Substitutions in an antibody Fv against a Lentilactobacillus Fido domain protein

The surface covered by the binder was a helical face of a Fido domain-containing protein from Lentilactobacillus, together with the neighboring loops. It offered a nonpolar patch of valine, alanine and leucine, bordered by glutamates and lysines.

Target sequence: MNYLTKDDLIEINRLVIAAAQEGTVGVADPHGLETIVQQPSQQFFGREAYPNIWLKAAFLLQKITKKPVFFDGNKRTAFMATAFFLDLNNYSLKVSAQDGQDLVMETTLSADTEEQMVKIALFIKENSTLITR

Starting Fv: VH: QVQLVQSGAEVKKPGASVKVSCKAFGYLSTRDILHWVRQAPGQGLEWVGWIVEELEYIRYAQKFQGRVTMTRDTSISTAYMELSRLRSDDTAVYYCARVRWGGNKGMDSWGQGTMVTVSS VL: DIQMTQSPSSVSASVGDRVTIACQASQYVDDALNWYQQRPGKAPQLLIYKATSLQSGVPSRFSGSGSGTDFTLTINSLQPEDFATYYCQQRQYLPLTFGGGTKLEIK

This is the structural model for those sequences.
């Protein structure tokens, strides 16, 4: 399993802000960012907290969206980070631009719960395909 | 709509194991969250853990880690909870309960409960 | 773990009374709070989800309010079938945790 680093997330945020040509680049919550980077690989009692790629991807989308760690562009950063994390692990997220926006909007409007994370993970799994390299 | 029917009451000695079954009649998706919740006599409700079959995602409350195993056999629409190294304070009614994927936000279907009594 | 504190632990009331049950979470849980009713000898039943939404088939005399850490279940004009134990439950974080319960008894 290949994970995004703190610097990866910061760079994704810079790319998102640059593409929008508006907003402020930067980390508003450094502790929150560090937590988001570390949690996908965390283990408790020899077991992974998020035991598959789908839950790990859903964690990134949900937490960056719901607990904004950047000054601006958190929703777009969350979506791109999720897509890049999947790509690092040989999956392509196959969603239309509208479906991507709907996913982020549903995540924004829903409660920040483990049950909602399961729902996001199922959606990501259903819409991802293995990349042959 | 689902009806959850659990296995019958069990009496066990300390140190033994118990395996409680929960059979679904009607629709139970592999995407639904299936919980196990227990209630000691005269006490409140305590979450034991959950299983989501489609994601192979199982979480247990910390106090049960290493002693509980949750499984599903979707071919017969049945879930199981096995609790090992039983102690007298494991005496409780054990419930299975479903949260519907894409529907309700709570445990909207419960089994009737299985009394597990642990006594020497 | 998030502790859920219910008050009162028991209440005696008469048919037709209005009863209010409080639930407090030890941490912010937004609106991720459910209420369950448990009649003696029966499994719990979902009453309210997302703090304020009534489950299908639940009478309108039940209402939920609150968000964050402080929540209230209100029962207007008690009926004989409402004498039961009521549990709040947070679902924001694992492990899922329940309040200690409020037993509603006939006065």
């Amino acid at each position: 399993m290949n994970y995004l680093t703190k610097d990866d997330l910061i760079e994704i945020n810079r790319l998102v802000i640059a593409a929008a040509q508006e907003g402020t680049v930067g980390v508003a919550d450094p502790h929150g960012l560090e937590t988001i980077v570390q949690q996908p690989s965390q283990q408790f009692f020899g077991r992974e907290a998020y035991p598959n790629i789908w839950l790990k991807a859903a964690f990134l989308l949900q937490k960056i969206t719901k607990k904004p760690v950047f000054f601006d562009g958190n929703k777009r950063t969350a979506f791109m980070a999720t897509a890049f994390f999947l790509d690092l692990n040989n999956y392509s997220l196959k969603v239309s631009a509208q479906d991507g926006q709907d996913l982020v909007m549903e995540t924004t409007l829903s409660a920040d719960t483990e049950e909602q994370m399961v729902k996001i993970a199922l959606f990501i799994k259903e819409n991802s395909t293995l990349i042959t390299r | 709509q689902v009806q959850l029917v659990q296995s019958g009451a069990e009496v066990k000695k300390p140190g033994a194991s118990v395996k409680v079954s929960c059979k679904a009649f009607g629709y139970l998706s592999t995407r639904d969250i299936l919980h196990w919740v227990r209630q000691a006599p005269g006490q409140g409700l305590e979450w034991v853990g959950w299983i989501v079959e489609e994601l192979e995602y199982i979480r247990y409350a910390q106090k049960f880690q290493g002693r509980v195993t949750m499984t599903r056999d979707t071919s017969i629409s049945t879930a199981y909870m096995e609790l090992s190294r039983l102690r007298s304070d494991d005496t409780a009614v054990y419930y299975c309960a479903r949260v519907r994927w894409g529907g309700n936000k709570g445990m909207d279907s419960w089994g009737q409960g299985t009394m597990v009594t642990v006594s020497s | 773990d998030i502790q859920m504190t219910q008050s009162p632990s028991s209440v005696s009331a008469s048919v037709g009374d209005r009863v209010t049950i409080a639930c407090q979470a030890s941490q912010y849980v937004d609106d991720a709070l459910n209420w369950y009713q448990q009649r003696p000898g029966k499994a719990p039943q979902l009453l309210i989800y997302k703090a304020t939404s009534l489950q299908s088939g639940v009478p309108s005399r039940f209402s939920g309010s609150g968000s964050g850490t402080d929540f209230t279940l209100t029962i207007n004009s008690l009926q004989p079938e409402d004498f039961a134990t009521y549990y709040c439950q947070q679902r924001q974080y694992l492990p899922l945790t329940f309040g200690g319960g409020t037993k509603l008894e006939i006065k």

All structures were computed, and every verdict on binding was a prediction drawn from a modeled interface, with nothing measured. Residues were numbered sequentially along each chain, without an antibody numbering scheme.

In the starting model, VH CDR-H2 lay across target Val118 and Leu122, with CDR-H1 and CDR-H3 also reaching Leu122. VL CDR-L3 met target Asp112, Glu114 and Glu115. This design served as the initial running best.

Applied to the running best, VL Leu94→Ile was predicted to disfavor binding. The CDR-L3 leucine had rested against target Glu114, whereas the mutant could not be placed on the target with confidence. Isoleucine is the same size but branches nearer the backbone, which suggested that shape mattered here. Leucine stayed.

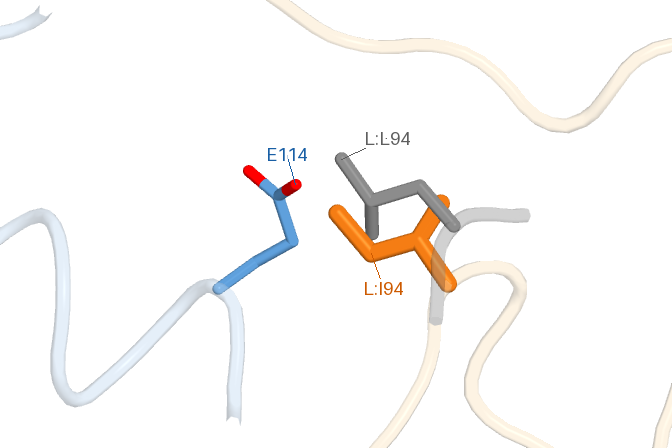
VL Leu94→Ile beside target Glu114, with the old side chain in gray, the new one in orange and the target in blue. Throughout, dashed lines are the polar contacts of just the one model drawn; the discussion ignores those that don't recur across predictions.

For VL Arg91→Tyr, the computed binding verdict was unfavorable. This CDR-L3 arginine had lain against target Glu115 and formed a salt bridge with it. No reliable complex emerged for the mutant, plausibly because a neutral ring could not replace the charge pairing. Arginine was retained.

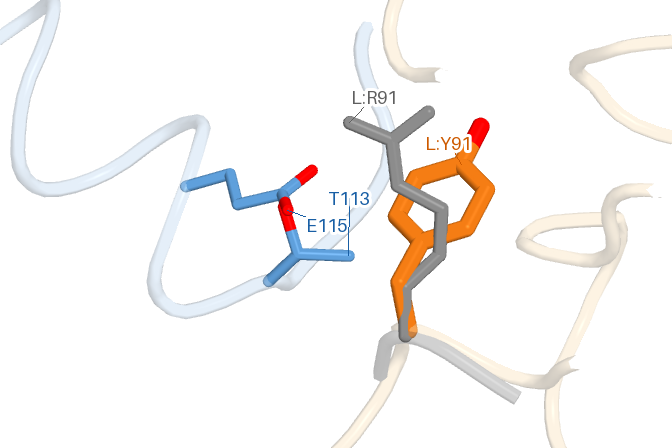
VL Arg91→Tyr with target Thr113 and Glu115.

With VH Arg31→Asn included, the binder was expected to fall far short of the running best. From CDR-H1, the arginine had both covered target Leu122 and paired with target Glu126, while the mutant's binding geometry was uncertain. Asparagine is short and uncharged, so it probably lacked the reach and the charge for that double role. The substitution was dropped.

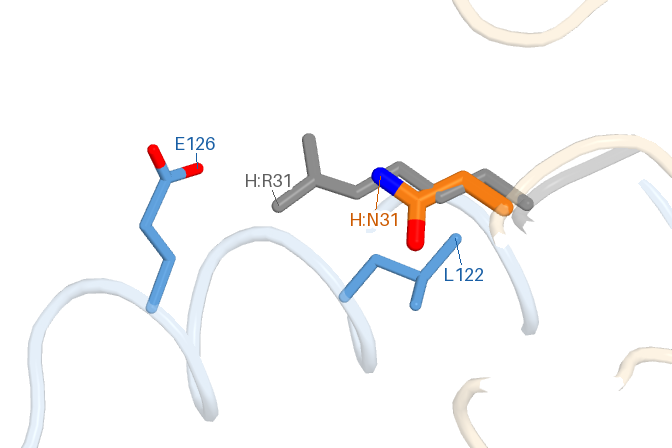
VH Arg31→Asn with target Leu122 and Glu126.

The VH Lys105→Phe substitution enhanced predicted affinity for the target. The CDR-H3 lysine had only grazed target Glu115, despite their opposite charges, while phenylalanine settled against it. The broad ring likely made better use of the glutamate's nonpolar stem. This mutant became the running best.

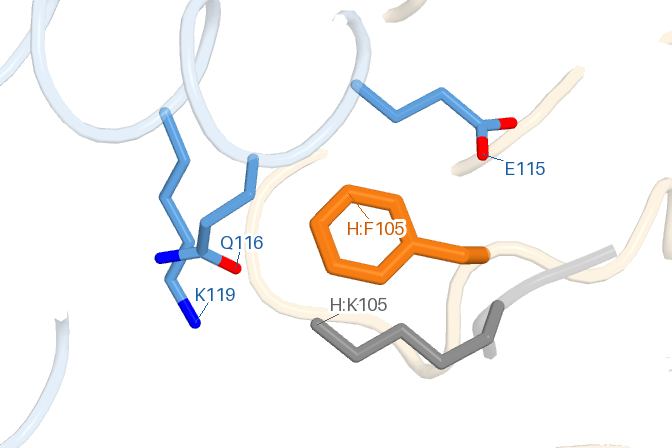
VH Lys105→Phe with target Glu115, Gln116 and Lys119.

VH Phe105→Tyr, applied to this design, yielded a far looser binder in the prediction. Phenylalanine had leaned on target Glu115, but the tyrosine mutant gave no trustworthy arrangement to inspect. A hydroxyl at the tip of the ring may have lacked room or a hydrogen-bond partner. Phenylalanine was kept.

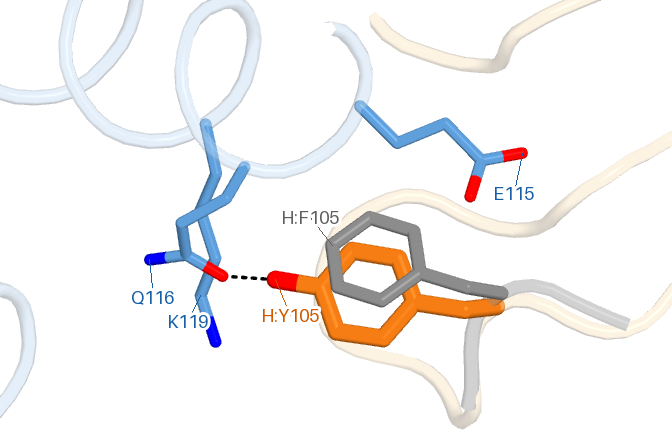
VH Phe105→Tyr with target Glu115, Gln116 and Lys119.

Versus the running best, the VH Tyr57→Asn mutant was predicted to be much the weaker binder. The CDR-H2 tyrosine had nestled among target Pro51, Leu55 and Val118 while hydrogen-bonding to target Glu114. The mutant's placement was unresolved, but a small amide seemed unlikely to fill that nonpolar space and still reach the glutamate. Tyrosine remained.

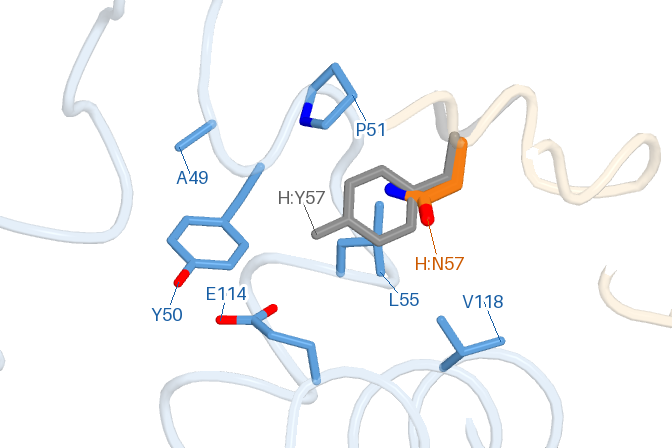
VH Tyr57→Asn among target residues including Pro51, Leu55, Glu114 and Val118.

Applied to the running best, VH Trp101→Val favored binding in the model. The CDR-H3 tryptophan had contacted target Lys119 and Leu122, and valine preserved both contacts. Elsewhere, VH Ile33 gained packing against target Val118, and VH Leu55 lost its contact with target Leu55. The smaller side chain may have let the Fv seat differently on the helix. Valine was carried forward alongside VH Phe105.

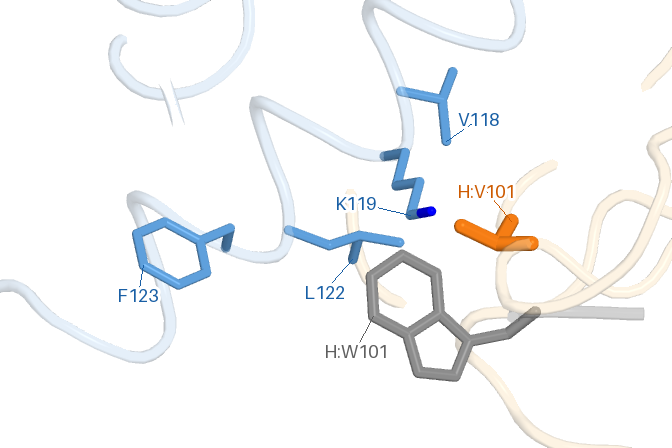
VH Trp101→Val with target Val118, Lys119, Leu122 and Phe123.

For VL Tyr93→Lys, the predicted binding verdict was favorable. Neither side chain at this CDR-L3 position made a lasting contact with the target, so the contacts did not explain the gain. The lysine joined the running best.

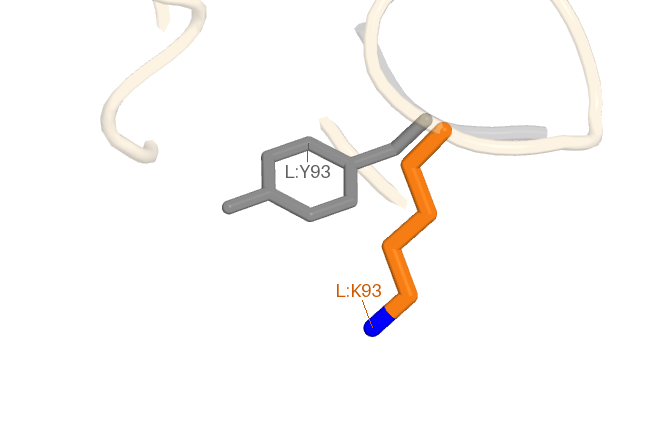
VL Tyr93→Lys, with no target residue near enough to be drawn.

With VH Glu56→Asp included, the binder was expected to track the running best closely. Although its CDR-H2 neighbors were in the interface, this position had no stable hold on the target with either acid. Shortening it while keeping the charge apparently mattered little, and glutamate was left in place.

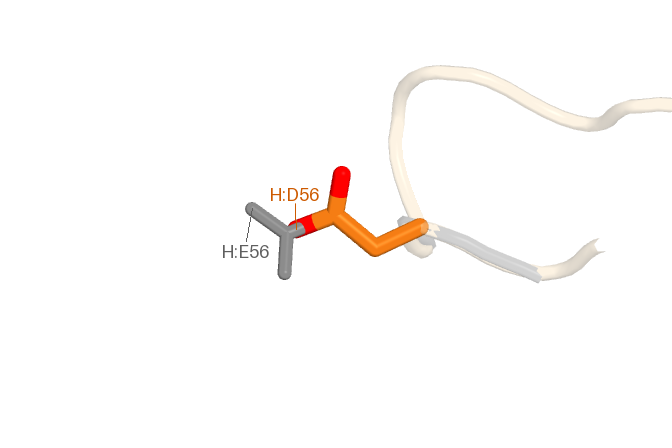
VH Glu56→Asp, with no target residue within drawing range.

The VL Leu94→Tyr substitution reduced computed affinity for the target. Tyrosine still lay against target Glu114, as leucine had, but VH Ile33 lost its packing with target Val118. The larger ring may have shifted the Fv. Together with the isoleucine result, this pointed to a preference for the shape of leucine, which was kept.

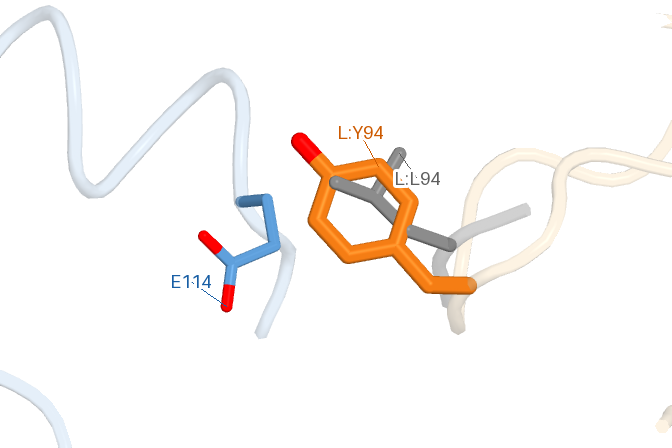
VL Leu94→Tyr with target Glu114.

VL Asp31→Asn yielded a binder predicted to be equivalent to the running best. Both CDR-L1 side chains merely brushed target Ala111, suggesting that the charge counted for little at this edge. A framework contact between VH Gln62 and target Phe45 disappeared without evident cost. The substitution was not adopted.

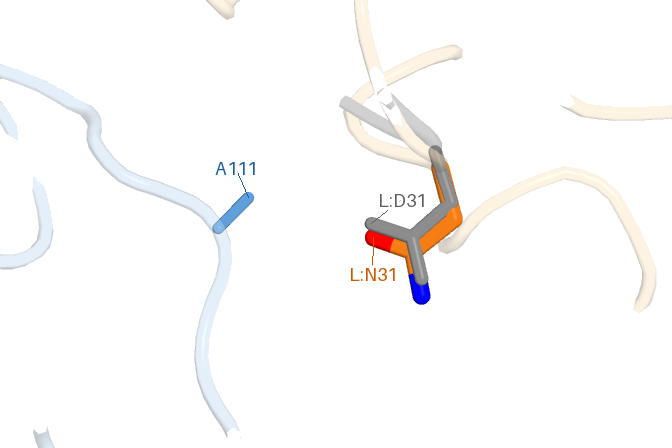
VL Asp31→Asn with target Ala111.

Versus the running best, the VH Phe105→Leu mutant was modeled as the weaker binder. By this stage the phenylalanine touched target Lys119 as well as Glu115. Leucine reached both, but the contact between VH Ile33 and target Val118 was lost. Nonpolar character alone thus seemed insufficient, and the flat ring, which perhaps supported the surrounding fit better, was retained.

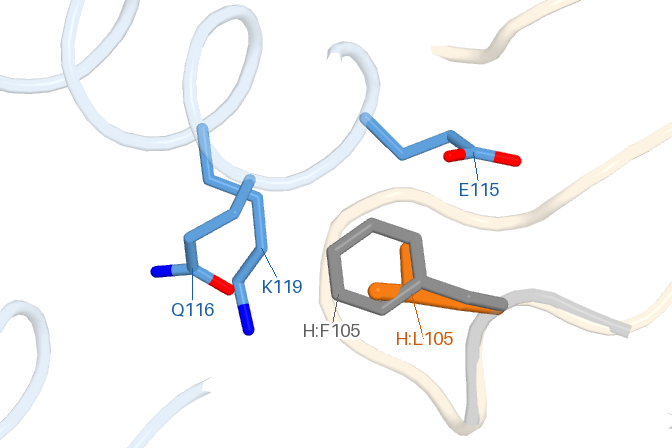
VH Phe105→Leu with target Glu115, Gln116 and Lys119.

Applied to the running best, VH Phe105→Asp was computed to be about neutral for binding. The ring's packing against target Glu115 and Lys119 gave way to a salt bridge with that lysine, which VH Val101 no longer contacted. The charge pair plausibly offset the lost packing, offering a different way to use the same site. With no clear gain, phenylalanine stayed.

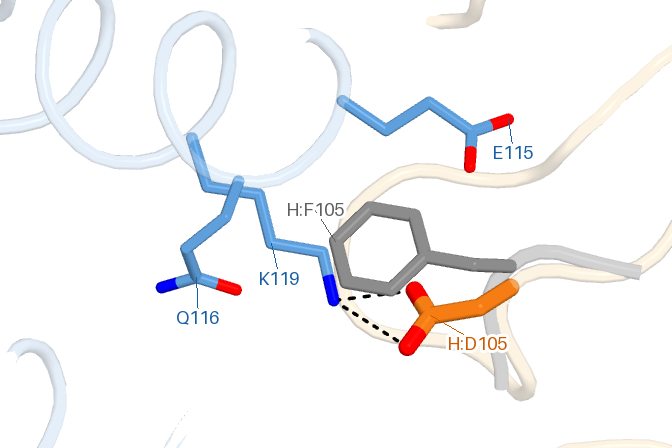
VH Phe105→Asp with target Glu115, Gln116 and Lys119.

For VH Gly102→Asp, the modeled binding verdict was favorable. The CDR-H3 glycine had made no persistent target contact, and aspartate only skimmed target Lys119. Attraction to the lysine or a less flexible loop might have helped, though so light a contact could not establish the cause. The substitution was kept.

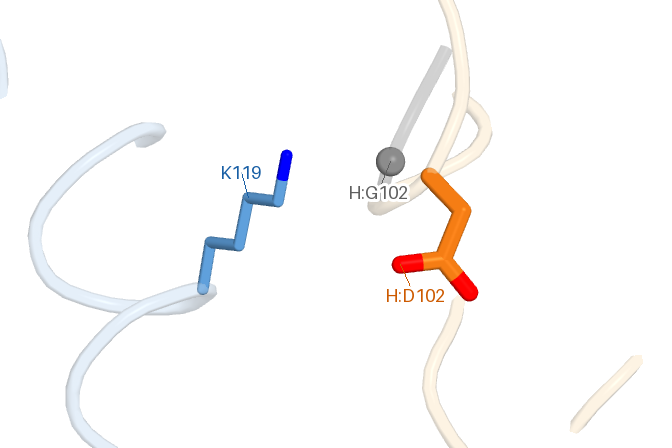
VH Gly102→Asp with target Lys119.

The best design overall combined VH Trp101→Val, Gly102→Asp and Lys105→Phe with VL Tyr93→Lys. It was predicted to bind far better than the start, and its interface was modeled with confidence.

Final Fv: VH: QVQLVQSGAEVKKPGASVKVSCKAFGYLSTRDILHWVRQAPGQGLEWVGWIVEELEYIRYAQKFQGRVTMTRDTSISTAYMELSRLRSDDTAVYYCARVRVDGNFGMDSWGQGTMVTVSS VL: DIQMTQSPSSVSASVGDRVTIACQASQYVDDALNWYQQRPGKAPQLLIYKATSLQSGVPSRFSGSGSGTDFTLTINSLQPEDFATYYCQQRQKLPLTFGGGTKLEIK

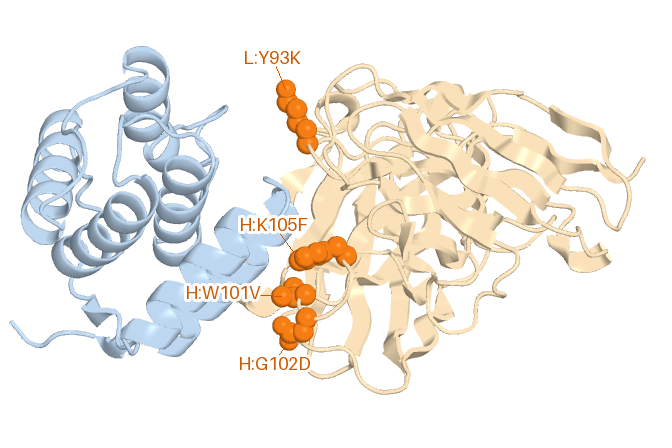
The whole final complex, with the target in pale blue, the binder in pale orange and the side chains that differ from the start as orange spheres.

Taken together, the predictions favored a binder that covered target Val118 and Leu122 with nonpolar groups and met the flanking glutamates with arginines. VH Ile33, Val52, Leu55 and Tyr57 supplied much of the cover, with the tyrosine also hydrogen-bonding to target Glu114. VH Arg31, VH Arg59 and VL Arg91 paired with target Glu126, Glu114 and Glu115, respectively. Of these positions, only VH Arg31, VH Tyr57 and VL Arg91 were varied, and the results argued against a short amide at either VH site or tyrosine at the VL site.

Near target Lys119, the predictions favored a compact valine at VH 101, aspartate at VH 102, and either a phenyl ring for packing or an aspartate for charge pairing at VH 105. Lysine, leucine and especially tyrosine were choices to avoid at VH 105. In CDR-L3, they favored leucine over isoleucine or tyrosine at VL 94, and lysine over tyrosine at VL 93, the latter for reasons the contacts did not reveal.